Interviewer: What surface does this 93-residue minibinder cover on its target, a response regulator from Methylocystis?

Target: MRSSETSLSVNESRTSVESDGGGASLVGLRILIVEDNPFIAMAVEEMLSEQGLVIGGVANTLEGALRFIKAAPYDLALLDVNIGERKIDPVAEALTLLGTPFVFTTGCGRAGLPEAFRDRPVVEKPFYFEEILQSLRDARTHSGSPRE

Starting binder: DPDEVVITITLEYDGEEFTYEFALPKKSVEVPENVKEVVKELLKKVADFDSVDDVVLAAEQELKEEFPGMPEEELLKIVRAVLKLWLRIRRRQ

Backbone model:
Amino acid sequence: MRSSETSLSVNESRTSVESDGGGASLVGLRILIVEDNPFIAMAVEEMLSEQGLVIGGVANTLEGALRFIKAAPYDLALLDVNIGERKIDPVAEALTLLGTPFVFTTGCGRAGLPEAFRDRPVVEKPFYFEEILQSLRDARTHSGSPRE
Amino acid sequence: DPDEVVITITLEYDGEEFTYEFALPKKSVEVPENVKEVVKELLKKVADFDSVDDVVLAAEQELKEEFPGMPEEELLKIVRAVLKLWLRIRRRQ
């Protein structure tokens, strides 16, 4: 390689901006789902798989989520704000450190979001699948904006 | 694997058939046709739902009532069938 592959990722260059940026595809992206209700987790997994995402992990506990993050990289994550009566903060912090975009889901409004992450995308339950997809695309844009 | 029964759900919509198959342990299902009937009735109940969580939570609740004591792993398989069939019906609308 010339290190240009690494440098290439530096930029918004043409390929990362207008030619491919329209309607940012989620196909092939590896996602972590953190949700303590197994029926909701299954539904999200099913819907995201149908859109071409790769489900890299489904965690029902905070510790499980951290284990998945440590074991492999992810392109995206979907995080329940409250998991097992625990706060999602440590997972959100870990993903932020890694530069992984994520979206929160909540059953109690934005007030449940960690203070440090109040500007992050959130989807309220009960949710419509298109809202999740839009939020995931927005989270990618916020994190990897070509202007950066 | 030899102790499983394959459940096949076939629905007709607008003259077309949709089929979904999944397997359950024989010990979890005394009468496979009962599972088929419950899935079809659930699909009628949730046909006009718009929310994914409402569909799967309604299915979970109904299935727990119809099959008390069924392990959660098996309930998940049936709810997945309801969800996948519901999604197919909606796509054709």

Designer: It covers the target helix carrying F39, I40, M42, A43 and E46, plus the loop from P126 to Y128. Nothing here has been made or tested; structures and outcomes alike are computed.

Interviewer: Binder L76, in helix 3, rests against target P38, F39 and M42. Does L76G raise binding?

Designer: It doesn't; predicted binding falls sharply, and no reliable pose emerges. Glycine removes the hydrophobic side chain and probably loosens the helix.

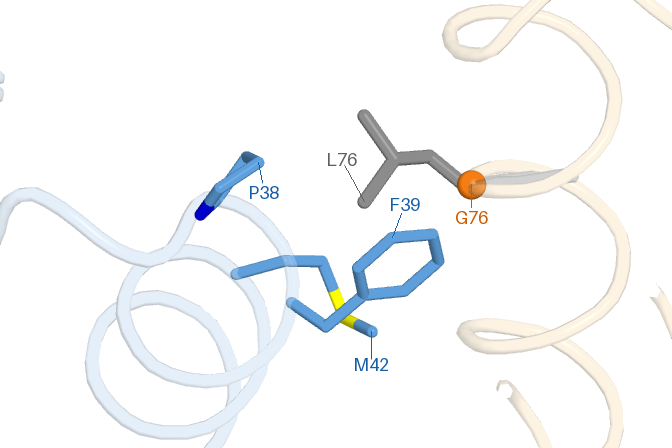
L76G overlaid on the earlier pose, with the old side chain gray, the new residue orange, and target P38, F39 and M42 blue. Dashes in these pictures mark polar contacts in a single prediction; the discussion ignores those that don't recur across predictions.

Interviewer: Take S51W/D53Y/D54I/L83F. Binder S51, D53 and D54 touch the target loop, the first two hydrogen-bonding to its backbone, while L83 meets target A43 and E46. Does this mutant compromise binding?

Designer: No, it's predicted to match the incumbent, our best design so far. W51 and Y53 hydrogen-bond to target Y128 and K125 instead, I54 loses contact, and F83 adds target M42 and M47. Gains and losses may cancel.

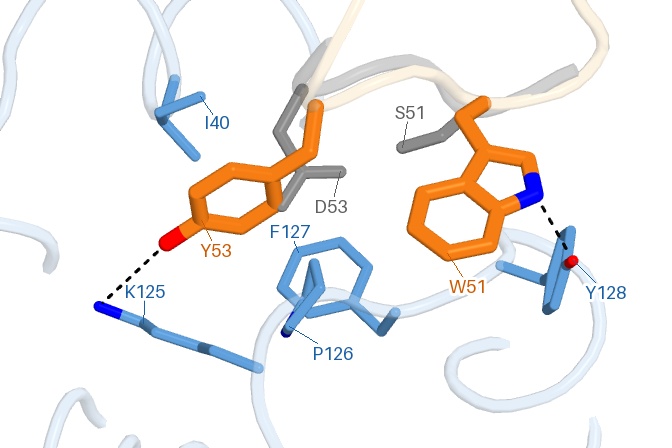
D53Y and S51W by target I40 and K125 through Y128, the old binder overlaid on the new pose.

Interviewer: In helix 3, binder L75 touches target F39, R80 meets target M42 and E46, and L87 and R91 graze target E50. Would skipping L75I/R80Y/L87M/R91L mean missing a better binder?

Designer: No, predicted binding declines steeply, with no dependable pose. Losing R80's salt bridge to target E46 may contribute, but no swap is isolated.

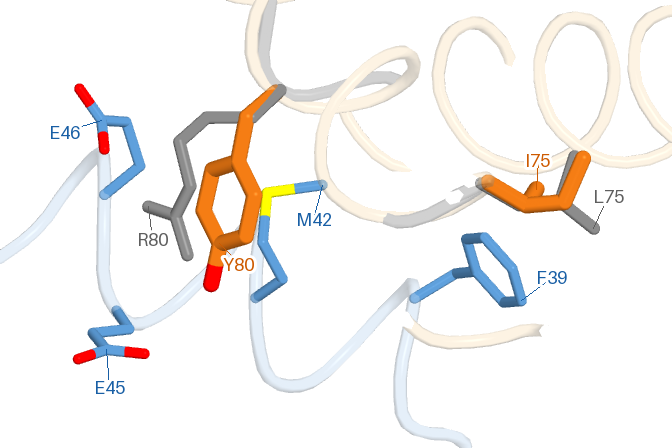
R80Y and L75I overlaid on the earlier pose, by target F39, M42, E45 and E46.

Interviewer: Binder D53, in helix 2, contacts target I40, P126 and F127, hydrogen-bonding to F127's backbone. Does D53T raise, lower or preserve binding?

Designer: It raises predicted binding and becomes the incumbent. T53 keeps that bond and still touches I40 and P126. A small, neutral hydroxyl group probably suits these nonpolar surroundings better than a charge.

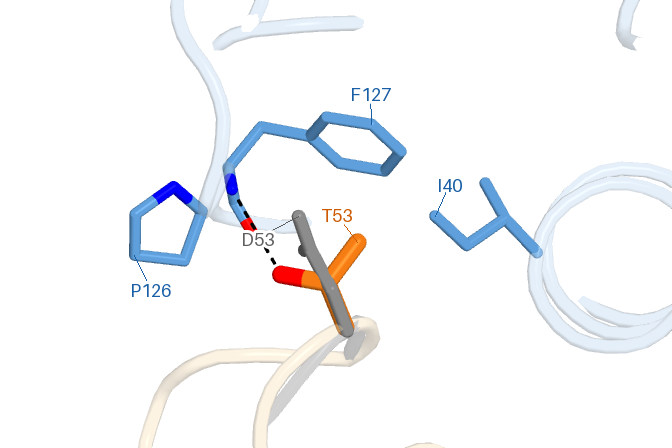
D53T by target I40, P126 and F127, the old binder overlaid on the new pose.

Interviewer: Assume D50G/S51A/K84R is added. In the binder's loop, D50 brushes target Y128 and S51 meets target F127 and Y128; in helix 3, K84 pairs with target E46. Is binding predicted to drop?

Designer: No, to rise, so all three carry forward. A51 nestles against target P126, F127 and Y128, and R84 keeps the salt bridge. Binder V52 gains target F127, and L87 gains target M47. Smaller loop residues may seat more closely, though the credit can't be divided.

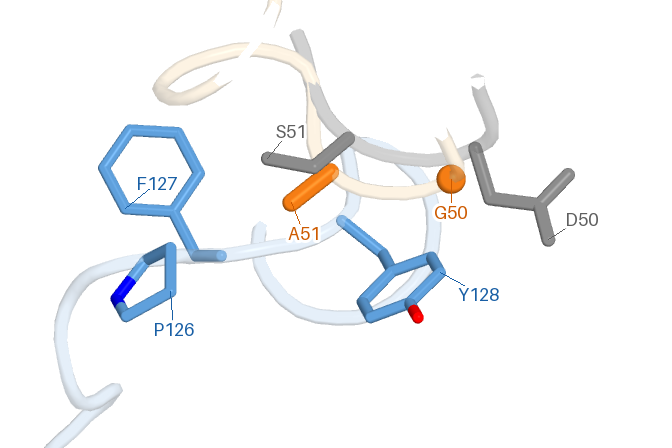
S51A and D50G by target P126, F127 and Y128.

Interviewer: Binder R84 now forms that bridge to target E46. Say whether R84L raises binding.

Designer: It doesn't; predicted binding is flat, and arginine stays. Leucine leans on E46 and the pose shifts, so this bridge seems dispensable.

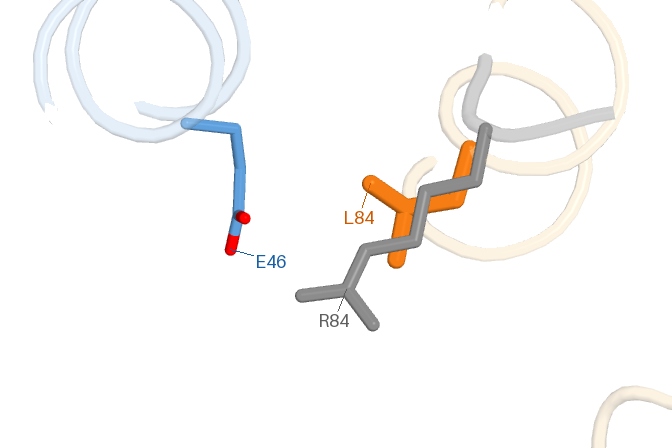
R84L by target E46.

Interviewer: Binder D14 sits in a loop without steady target contact. Does D14G compromise binding?

Designer: No, its computed binding matches the incumbent, which stays. Glycine makes no steady contact either, which probably explains it.

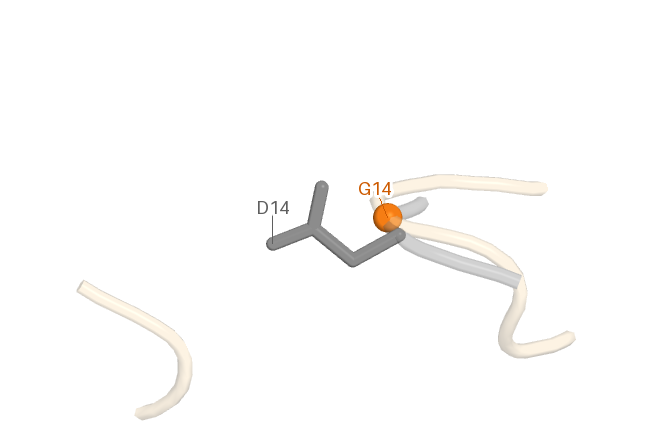
D14G, with no target residue near enough to draw.

Interviewer: Binder L57, in helix 2, covers target I40. R80 touches target M42, and both it and R84 pair with target E46. Would omitting L57K/R80F/R84S mean missing a better binder?

Designer: No, expected binding is far weaker, and the complex has no trustworthy pose. Putting a charge against I40 could be costly, as could removing both bridges together.

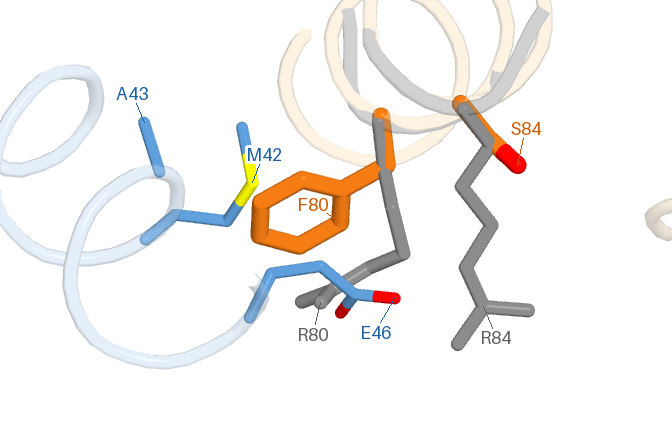
R80F and R84S overlaid on the earlier pose, by target M42, A43 and E46.

Interviewer: Binder A51 lies on the target loop, E60 and L75 flank target F39, and L87 meets target M47. Does A51V/E60L/L75Q/L87Y raise, lower or preserve binding?

Designer: It lowers predicted binding greatly. All four keep their partners, and Y87 adds target E50 and a hydrogen bond to target Q51. However, binder V52 trades target M47 and F127 for F129, and binder D54 leaves target P126. Valine may crowd the loop, or glutamine may suit F39 poorly; the contacts don't settle it.

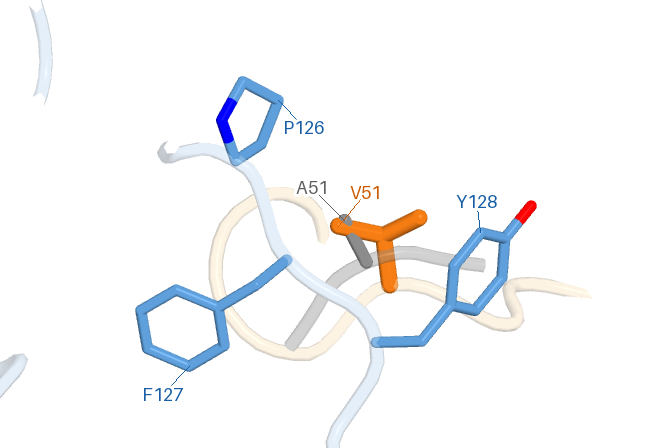
A51V by target P126, F127 and Y128.

Interviewer: Assume V56I/E60A/E72L/R91M is introduced. Binder V56, in helix 2, touches target F39, I40 and A43. Binder E60 and E72 also meet F39, and R91 pairs with target E50. Is binding predicted to drop?

Designer: Yes, severely, leaving no credible pose. Extra bulk at 56 or the lost salt bridge might be responsible.

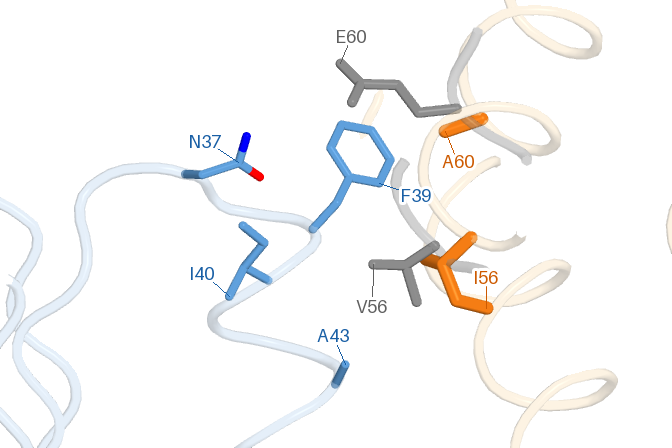
V56I and E60A overlaid on the earlier pose, by target N37, F39, I40 and A43.

Interviewer: Binder V56 and V79 share target F39, V79 also touches target M42, L83 meets target A43 and E46, and R88 has no steady partner. Does V56A/V79A/L83M/R88A raise binding?

Designer: It does in the prediction, making this the incumbent. The pose shifts: A56 touches target I40, A79 touches target F39, and M83 spans target M42, A43 and E46. Binder E60 gains a hydrogen bond to target N37, R80 gains a bridge to target E45, and V52 trades packing against target F127 for A43. Smaller central side chains plausibly let the helices settle better, though no swap is isolated.

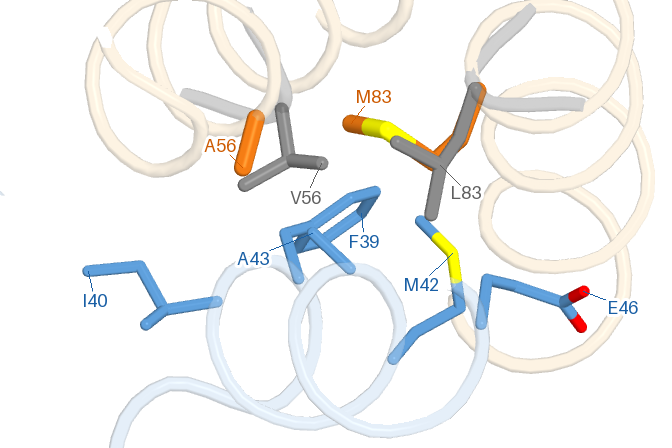
L83M and V56A by target F39, I40, M42, A43 and E46, the old binder overlaid on the new pose.

Interviewer: Binder E16, on strand 2, has no lasting target contact. Does E16L compromise binding?

Designer: No, predicted binding is level, and the incumbent stands. Leucine finds no steady partner either, so it presumably adds nothing.

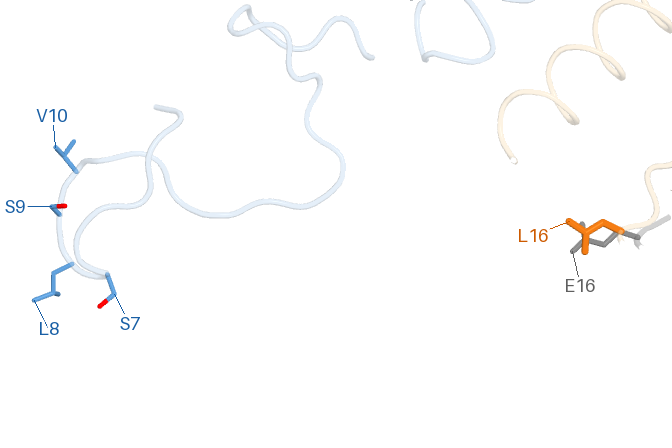
E16L with target S7, L8, S9 and V10.

Interviewer: Binder D54 skims target P126, A56 touches target I40, E60 meets target N37 and F39, and M83 lies across the target helix. Would passing over D54W/A56F/E60V/M83I mean missing a better binder?

Designer: No, modelled binding declines sharply. W54 rests on P126, F56 meets target F39, M42 and A43, and I83 keeps its partners. But V60 loses the N37 bond, the pose shifts, and binder A51 and T53 leave P126. The large ring at 56 may wedge the helices apart.

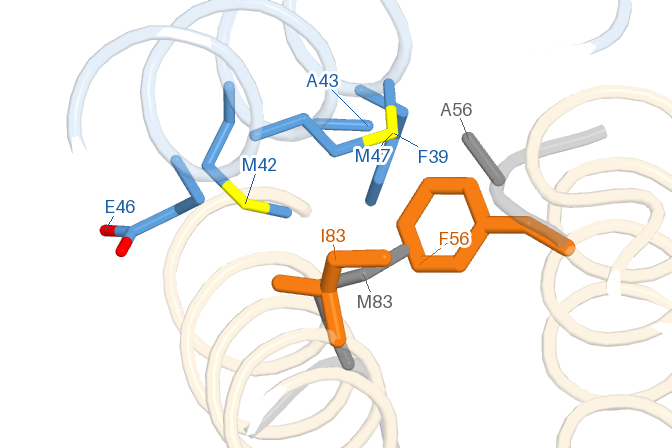
M83I and A56F by target F39, M42, A43, E46 and M47, the old binder overlaid on the new pose.

Interviewer: Binder E72 and L75 touch target F39, while binder A47 and I89, in helices 1 and 3, lack steady contacts. Does A47Y/E72L/L75M/I89W raise, lower or preserve binding?

Designer: It preserves predicted binding and isn't carried forward. In a shifted pose, L72 and M75 still cover F39, joined by binder A56, and L72 reaches target P38. Y47 and W89 stay unengaged. This edge appears to tolerate different nonpolar side chains.

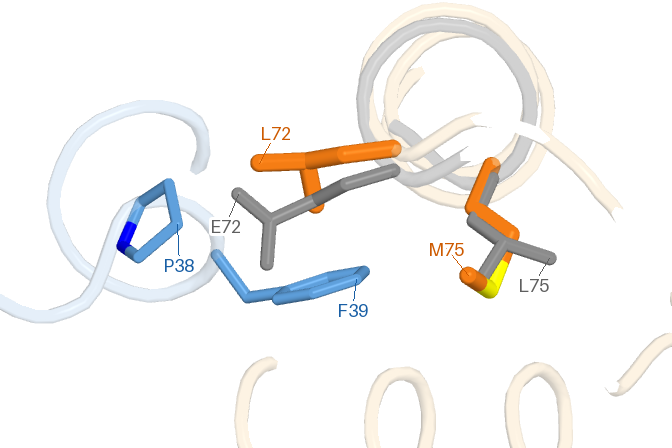
E72L and L75M by target P38 and F39.

Interviewer: Binder G50 only grazes target Y128. Assume G50D restores the original aspartate. Is binding predicted to drop?

Designer: No, to stay level, so glycine remains. D50 rests against Y128 without evident benefit, suggesting the earlier gain owes more to S51A or K84R.

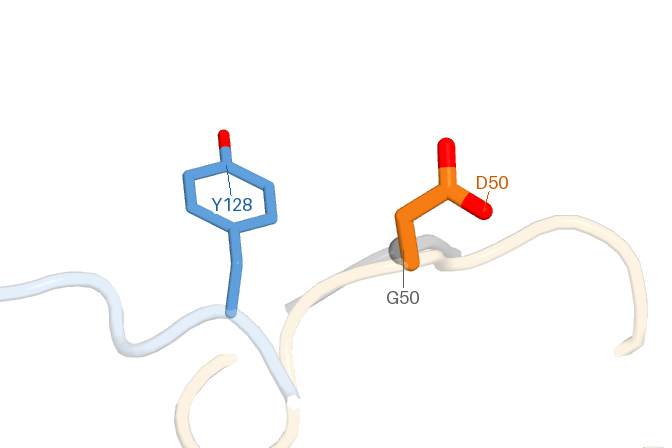
G50D by target Y128.

Interviewer: Which design is best overall?

Designer: The one carrying D50G/S51A/D53T/V56A/V79A/L83M/K84R/R88A. It is predicted to bind far better than the start, with a confidently modelled interface.

Final binder: DPDEVVITITLEYDGEEFTYEFALPKKSVEVPENVKEVVKELLKKVADFGAVTDVALAAEQELKEEFPGMPEEELLKIARAVMRLWLAIRRRQ

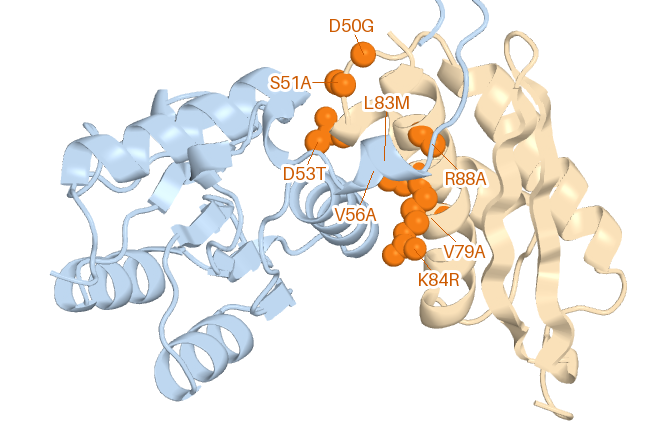
The final complex, target pale blue and binder pale orange, with side chains that differ from the start as orange spheres.

Interviewer: What does this target want from a binder?

Designer: At the target loop, the predictions favor compact, neutral binder residues: A51 for packing, with V52 and T53 hydrogen-bonding to target F127's backbone. Only T53's benefit is isolated.

Against the target helix, they favor small A56 and A79 alongside flexible M83, surrounded by hydrophobic L57, L75 and L76. Binder E60 reaches target N37, while binder R80, R84 and R91 complement the acidic stripe of target E45, E46 and E50, though R84 alone is replaceable.

They disfavor glycine at binder position 76. Less certainly, since these swaps come in groups, they disfavor bulk at 56, charge at 57, a polar residue at 75, and giving up E60 or R80. Swaps away from the interface show no predicted benefit of their own.